# Designing a nanobody against a carbon monoxide dehydrogenase subunit

A protein surface that mixes greasy side chains with charges and exposed backbone poses an awkward problem: a binder has to cover the hydrophobic parts without stranding polar groups away from water. This nanobody (VHH) faced such a surface on the aerobic-type carbon monoxide dehydrogenase small subunit CoxS/CutS-like protein.

Target sequence: MKKLVEIKVNGETHEILIEPWWSLARALREQLGLTGTKISCETGDCGACTVLIDGKAVKSCLFPAMKARGREIMTIEGISSNKKGELHPLQQAFVEHFAVQCGYCTPGMIMTAKALLDENPKPTEEQVKEYLCGNLCRCTGYTKIIEAVLAAADKM

Starting nanobody: QVQLVESGGGLVQAGGSLRLSCTASGRTDSILLIAWFRQAPGKERDRVSAINWSKGNTWYHDSVKGRFTISRDNAKNTVYLQMNSLKPEDTAVYYCAAAGLHYHDYYLAYGYWGQGTQVTVSS

Computed backbone of the complex, before any changes:
């Protein structure tokens, strides 16, 4: 039995129709068309599904969609407050450092890195490594991703 | 939307050269990166080289550094992969792919792909 719920995503309120057992990741993708949130392992191991909930990095494939009521959700689609063709400093750094390989891990990595930089604007390389350890990328070693996050921190 | 068409594949003897071309059409002003991927039978698709569309800086996988050169001709919306000193291990289907900023599945992902061109390196 689907339930009508109201969630706030990327600064906008949406009414969505979900099954009670749906993950937030599924709800974002299927009901809102926000497919920048990727689903892979569904076990919490890879982090491809990472979004921000109330400013904190959360693996949305393990977060019940019903529990998103009353919370502020940010996905990769909402990371830049300026629309159409403008890149957030993190996105720009990922392009410039070739940290985007297949791109499947990229949205989750960027959202995790945004949570880090919001809490710690000048992280050390070791702090970046520790924060990103919950996100896996099969296509890239972490070196380019870490370089991109550090470069973005310098521009913010 | 962006469409990509590859050409230039074929059969070549080890030590030989080929030049692959990737011509982009459609909304090419939305492209941020063009990359070449390759997939050998039974293997996963791997990124071989990439180029920043606007700035022209490049990246190479270690297995092809010094042998392959990626370049662009923005007037023709075309990216080239010059492949020298080819080895049997380079045998694969080569794909051109584009990454850009879009409001769908393509947020800094390679969302636009060509159909691929076969490169076969005989010993």
């Amino acid at each position: 039995m689907k339930k009508l719920v109201e969630i706030k995503v990327n600064g906008e309120t949406h009414e969505i129709l979900i099954e009670p057992w749906w993950s937030l990741a599924r709800a974002l993708r299927e009901q809102l068309g926000l497919t920048g949130t990727k689903i892979s392992c569904e076990t919490g191991d890879c982090g491809a599904c990472t979004v921000l909930i109330d400013g904190k990095a959360v693996k949305s494939c393990l977060f019940p969609a019903m529990k998103a009521r009353g919370r502020e959700i940010m996905t990769i689609e909402g990371i830049s407050s300026n629309k159409k063709g403008e890149l957030h400093p993190l996105q720009q750094a990922f392009v410039e450092h070739f940290a985007v390989q297949c791109g499947y891990c990229t949205p989750g990595m960027i959202m995790t890195a945004k949570a880090l930089l919001d809490e710690n604007p000048k992280p050390t390389e070791e702090q970046v490594k520790e924060y990103l350890c919950g996100n896996l990328c099969r296509c890239t070693g972490y070196t380019k991703i870490i370089e991109a996050v550090l470069a973005a921190a310098d521009k913010m | 939307q962006v469409q990509l068409v590859e050409s230039g594949g074929g059969l070549v003897q080890a030590g030989g050269s080929l030049r692959l071309s990737c011509t982009a059409s459609g909304r090419t002003d939305s492209i941020l990166l063009i990359a070449w991927f390759r997939q050998a039978p039974g293997k996963e698709r791997d990124r071989v080289s990439a180029i920043n569309w606007s700035k022209g800086n490049t990246w190479y996988h270690d297995s092809v550094k010094g042998r392959f050169t990626i370049s662009r001709d923005n007037a023709k919306n075309t990216v080239y992969l010059q492949m020298n000193s080819l080895k049997p291990e380079d045998t694969a289907v080569y794909y051109c792919a584009a990454a850009g900023l879009h409001y769908h599945d393509y947020y800094l992902a390679y969302g636009y792909w060509g159909q691929g061109t076969q490169v076969t390196v005989s010993s």

Every structure and effect described here came from computational prediction, not from measurement. Residues are numbered sequentially along each chain, not by an antibody scheme.

At the start, the binder's CDR1 loop lay against target L87, V95, F98 and V100, CDR2 gathered around F98, and CDR3 stretched across the site to T35 and E77. Each design was built on the best one so far, called the parent, and compared with it.

1. A99->L: a far better binder, by prediction. The small alanine in CDR3 had made no lasting contact, whereas leucine reached target V100. Burying hydrophobic surface there probably explained the gain, although several other contacts also shifted, with framework R47 now resting on target F98. This design became the parent.

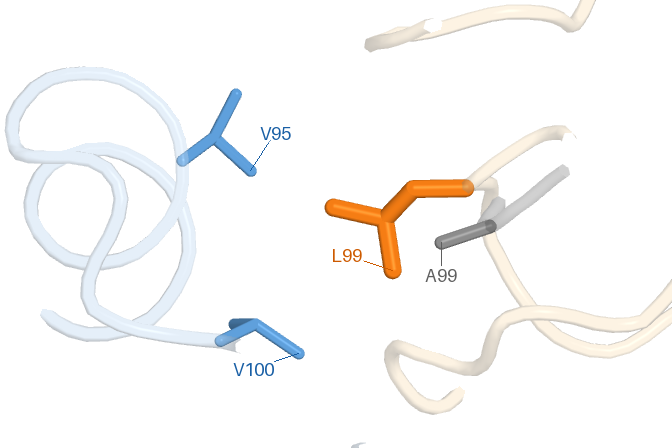
A99->L beside target V95 and V100, with the old side chain in gray, the new one in orange and target residues in blue. Dashes in these pictures mark polar contacts in a single prediction; a bond that most other predictions lack is treated as absent in the text.

2. H102->S left the nanobody an equally good binder in the model. Neither histidine nor serine at this CDR3 position held on to the target, which may be why size mattered so little. The parent was kept.

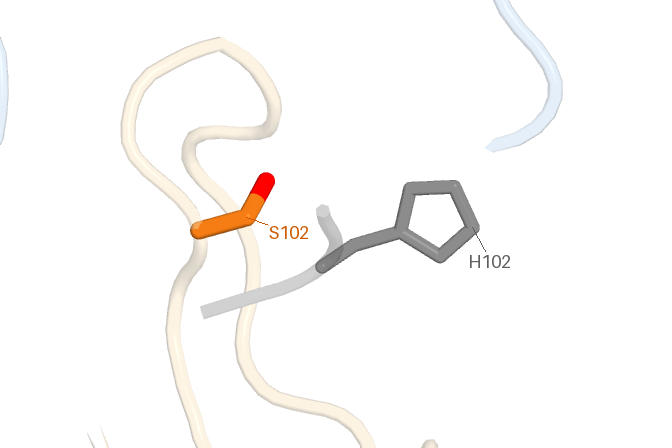
H102->S, with the old binder laid onto the new pose and no target residue near enough to draw.

3. The N57->T, Y103->P and D105->N design versus the parent: it was predicted to bind tighter. In CDR3, D105 had sat near target E77, placing like charges together. Neutral asparagine hydrogen-bonded to E77 and to the backbone of target G33. Position 57 in CDR2 stayed against target F98, and CDR3 position 103 had no stable contact either way. Relief of repulsion was a plausible cause, though it was never tested alone. All three replacements were carried forward.

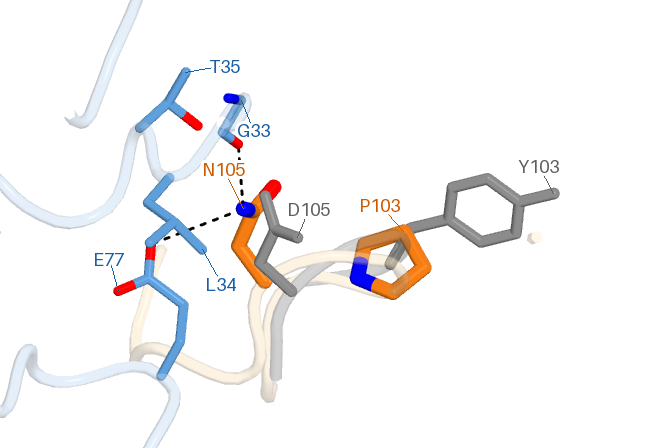
D105->N and Y103->P with target G33, L34, T35 and E77.

4. Once L33->N, G100->V and A109->E were made, the binder was expected to grip more tightly than the parent. In CDR1, leucine had leaned on target V95 and F98; asparagine kept the F98 contact and hydrogen-bonded to the V95 backbone. Binder N52 also settled against F98. CDR3 positions 100 and 109 made no persistent contact before or after, but could have influenced the loop's shape. All three replacements entered the parent.

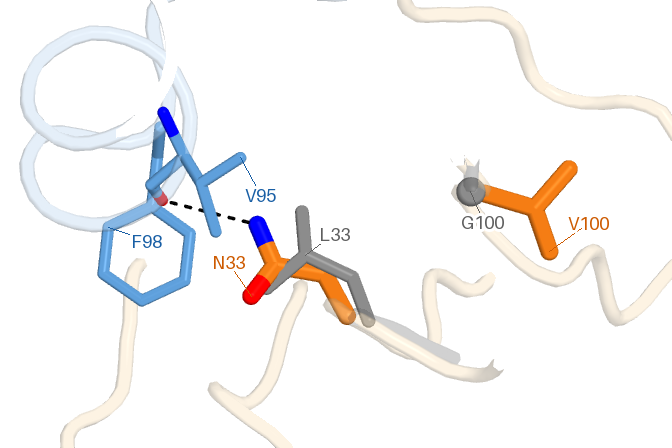
Binder replacements L33->N and G100->V with target V95 and F98.

5. A50->K, L99->K and Y110->S: a far worse predicted binder. In the parent, A50 in CDR2 had touched target F98, while L99 and Y110 in CDR3 had covered target V100, with Y110 also bonding to its backbone. The new design could not be placed reliably, so its contacts were unknown. Putting charges against hydrophobic residues and removing an aromatic ring were both plausible costs. The parent stayed.

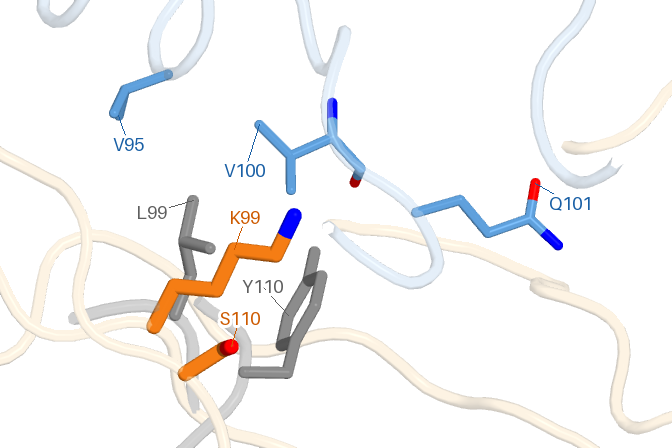
L99->K and Y110->S laid onto the parent's pose, with target V95, V100 and Q101.

6. L99->Y, Y106->F and L108->R, all in CDR3, left a much weaker binder in the prediction. L108 had nestled against target Q91, V95 and V100, but arginine only grazed T35 and G103. Y99 lay on target V95 and V100, while F106 gave up target K84 and G85 to rest on Q91 and V95. Binder N105 lost its hydrogen bonds too. The loop appeared to have rearranged, perhaps because arginine suited the leucine's oily surroundings poorly. None was kept.

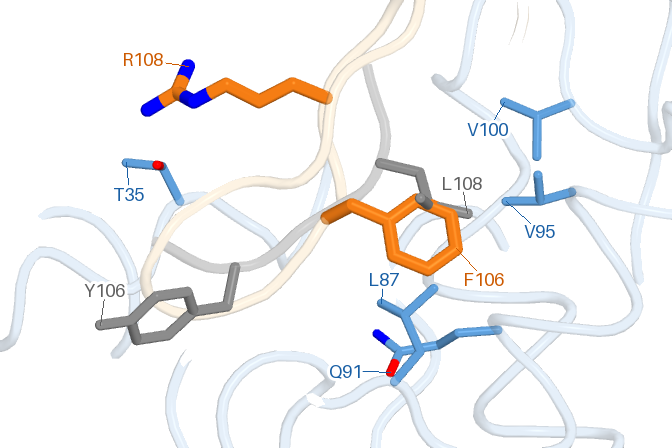
L108->R and Y106->F with target T35, L87, Q91, V95 and V100, the old binder laid onto the new pose.

7. The N33->V design versus the parent: they were computed to bind about the same. Valine preserved CDR1's contact with target F98 but lost the hydrogen bond to the V95 backbone. That suggested the bond was dispensable, and cautioned against crediting it for design 4. N33 remained.

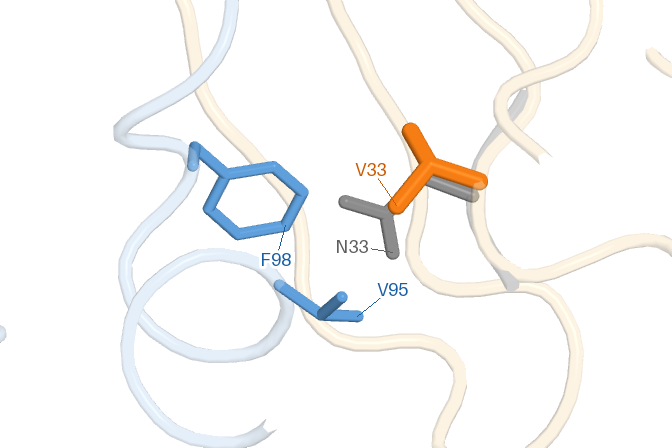
N33->V beside target V95 and F98.

8. With L32->I, L99->I and L101->R in place, the modelled grip was far looser than the parent's. L32 in CDR1 and L101 in CDR3 had both touched target L87, and neither replacement did, although I99 still met target V100. Binder N33 lost its contacts, and binder K55 came near the similarly charged target K155. Uncovering L87 may have contributed to the decline. The design was dropped.

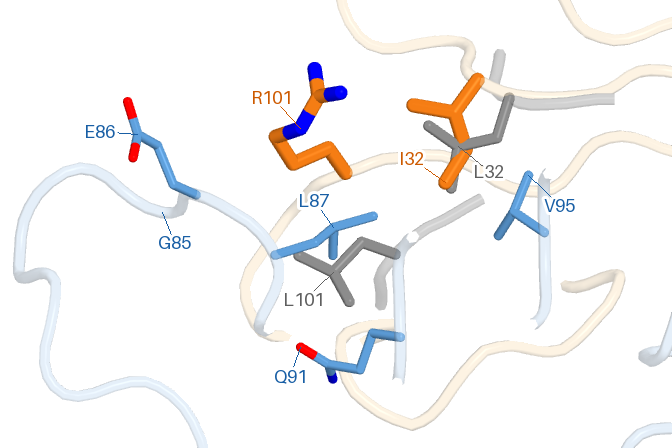
L101->R and L32->I with target G85, E86, L87, Q91 and V95.

9. N52->M, L101->N and N105->H: a much poorer binder, as computed. Methionine in CDR2 extended its reach from target F98 to V95 and E96, while binder N33 lost its hold there. N101 kept target L87 but let go of G85, and H105 bonded to target G33 but not E77. The added packing apparently could not offset these losses, and the parent stood.

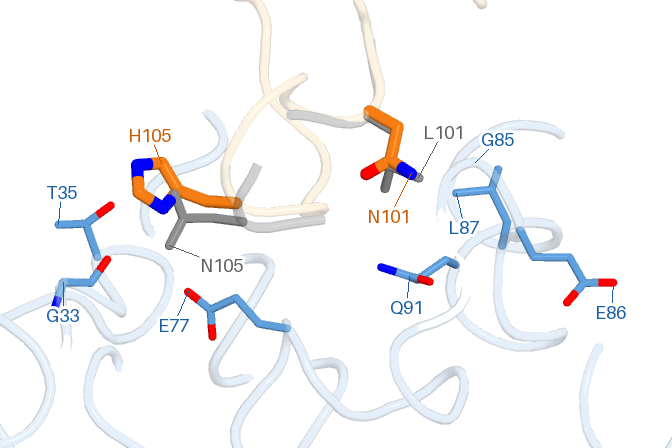
N105->H and L101->N with target residues including G33, E77, G85 and L87.

10. Y107->R left the nanobody a weaker predicted binder. This CDR3 tyrosine had spread over target T35, G36, K38 and I76 and hydrogen-bonded to K38. Arginine touched target G36, K38 and P107, bringing its positive charge beside the lysine's, and binder N105 lost its hydrogen bonds. Repulsion and the missing ring probably both hurt. Y107 was retained.

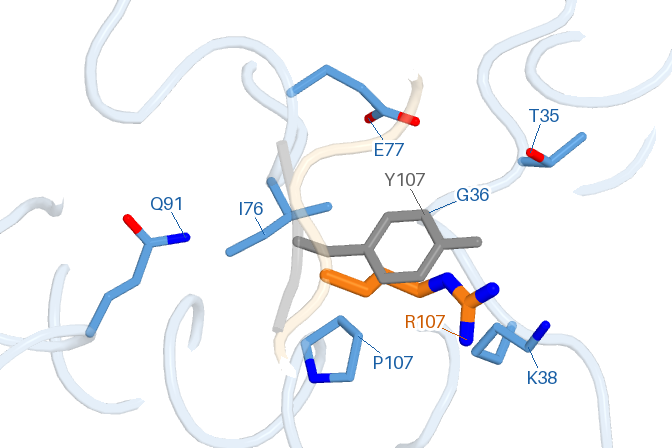
Y107->R with target residues including T35, G36, K38, I76 and P107.

11. The L32->R, L101->I and Y106->F design versus the parent: it was modelled to bind more weakly. R32 lost target L87, I101 lost target G85, and F106 kept a backbone hydrogen bond to target Q91 but left K84 and G85. Binder N105 also stopped bonding to target E77. Even the conservative replacements seemed to fit this target loop less snugly, though their separate costs were unknown. The parent was unchanged.

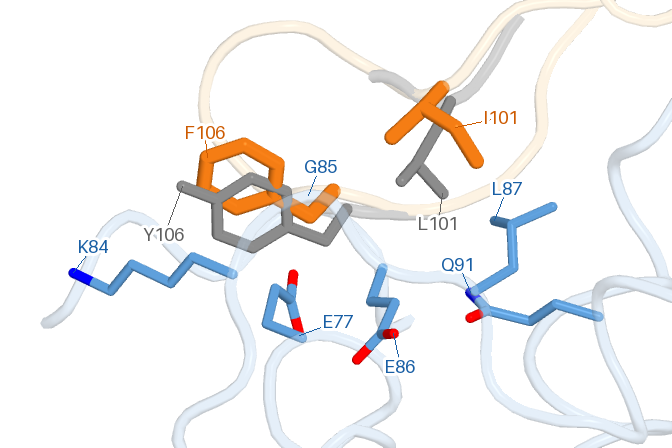
Y106->F and L101->I with target residues including K84, G85, L87 and Q91.

12. Once L32->V, T58->S and L101->K were made, the binder was expected to hold on far more loosely than the parent. The shorter V32 kept target V95 but no longer reached L87, and position 58 in CDR2 only brushed target F98 either way. K101 stayed on L87 and gained a hydrogen bond to the target G85 backbone, yet binder N105 lost its own and Y106 left target K84. A new bond was evidently no guarantee of improvement, and the design was set aside.

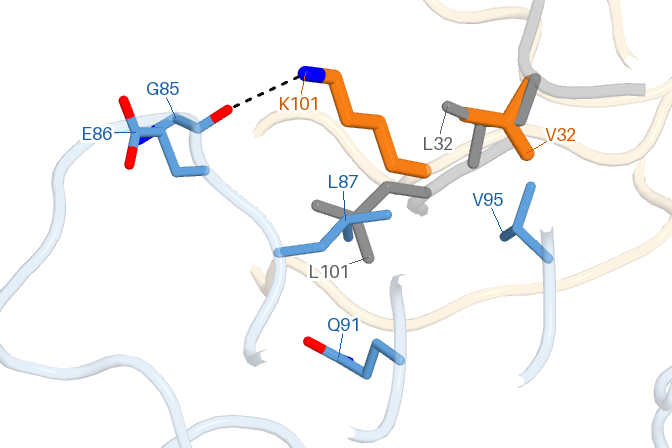
L101->K and L32->V with target G85, E86, L87, Q91 and V95.

13. K55->T, L99->V and Y106->H: a far worse binder in the model. Threonine gave up CDR2's salt bridge to target E96, valine fell short of target V100, and histidine lost target K84 and G85 while keeping the backbone bond to Q91. Binder N105 also came away. Any of these losses could have mattered, and none of the replacements was adopted.

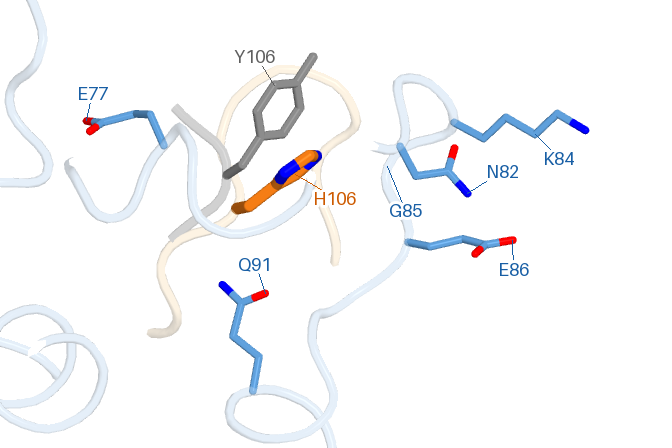
Y106->H with target residues including K84, G85 and Q91.

14. W59->L left an about equally good binder, according to the prediction. Like tryptophan, leucine at this CDR2 position rested on target F98, and it also touched K144. A smaller hydrophobic side chain therefore seemed sufficient, but the parent kept W59.

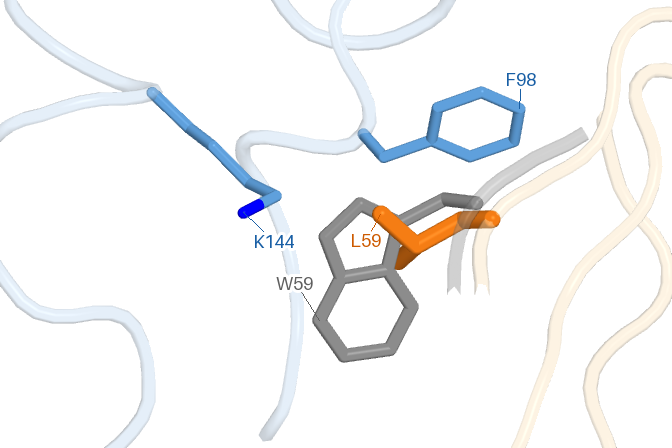
W59->L beside target F98 and K144.

15. The L101->M design versus the parent: their predicted binding was about the same. Methionine preserved leucine's contacts with target G85 and L87, as might be expected of a flexible, nonpolar side chain of similar size. L101 stayed.

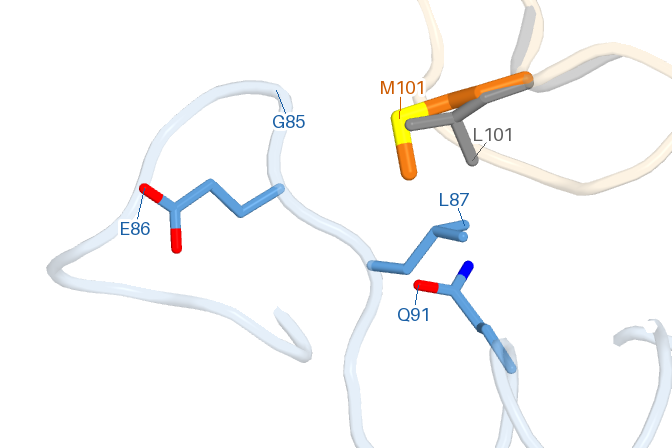
L101->M with target G85, E86, L87 and Q91.

The best overall was design 4, carrying L33->N, N57->T, A99->L, G100->V, Y103->P, D105->N and A109->E. It was predicted to bind far better than the starting nanobody, with a confidently modelled interface.

Final nanobody: QVQLVESGGGLVQAGGSLRLSCTASGRTDSILNIAWFRQAPGKERDRVSAINWSKGTTWYHDSVKGRFTISRDNAKNTVYLQMNSLKPEDTAVYYCAALVLHPHNYYLEYGYWGQGTQVTVSS

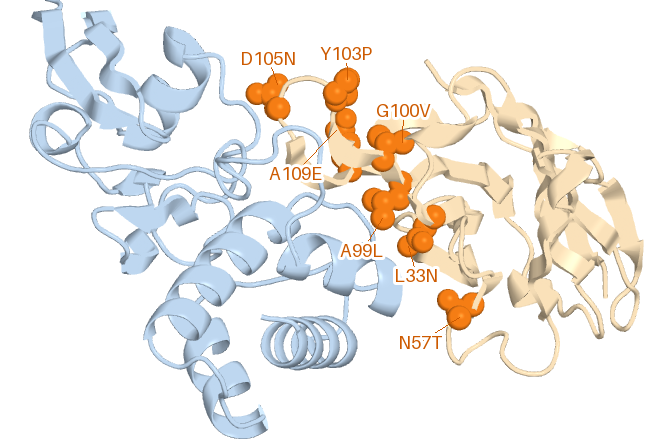
The final complex, with the target in pale blue, the binder in pale orange and side chains that differ from the start as orange spheres.

The predictions favored hydrophobic cover for target L87, V95 and V100, supplied by binder leucines 32, 99, 101 and 108. L99 had the clearest support, having produced a large gain alone. They also favored tyrosine over arginine at binder position 107, beside target K38.

Evidence from combined replacements pointed to Y106 against target K84 and G85, K55 opposite target E96, and a neutral N105 beside target E77. Every weaker design that could be placed had lost hydrogen bonding at position 105. Binder R47 and Y110 bonded to the target backbone, though neither was tested alone.

The models tolerated valine at binder position 33, leucine at 59, methionine at 101 and serine at 102. They disfavored designs that shortened the interface leucines or swapped them for charged residues, brought like charges together, or pulled CDR3 away from its polar partners.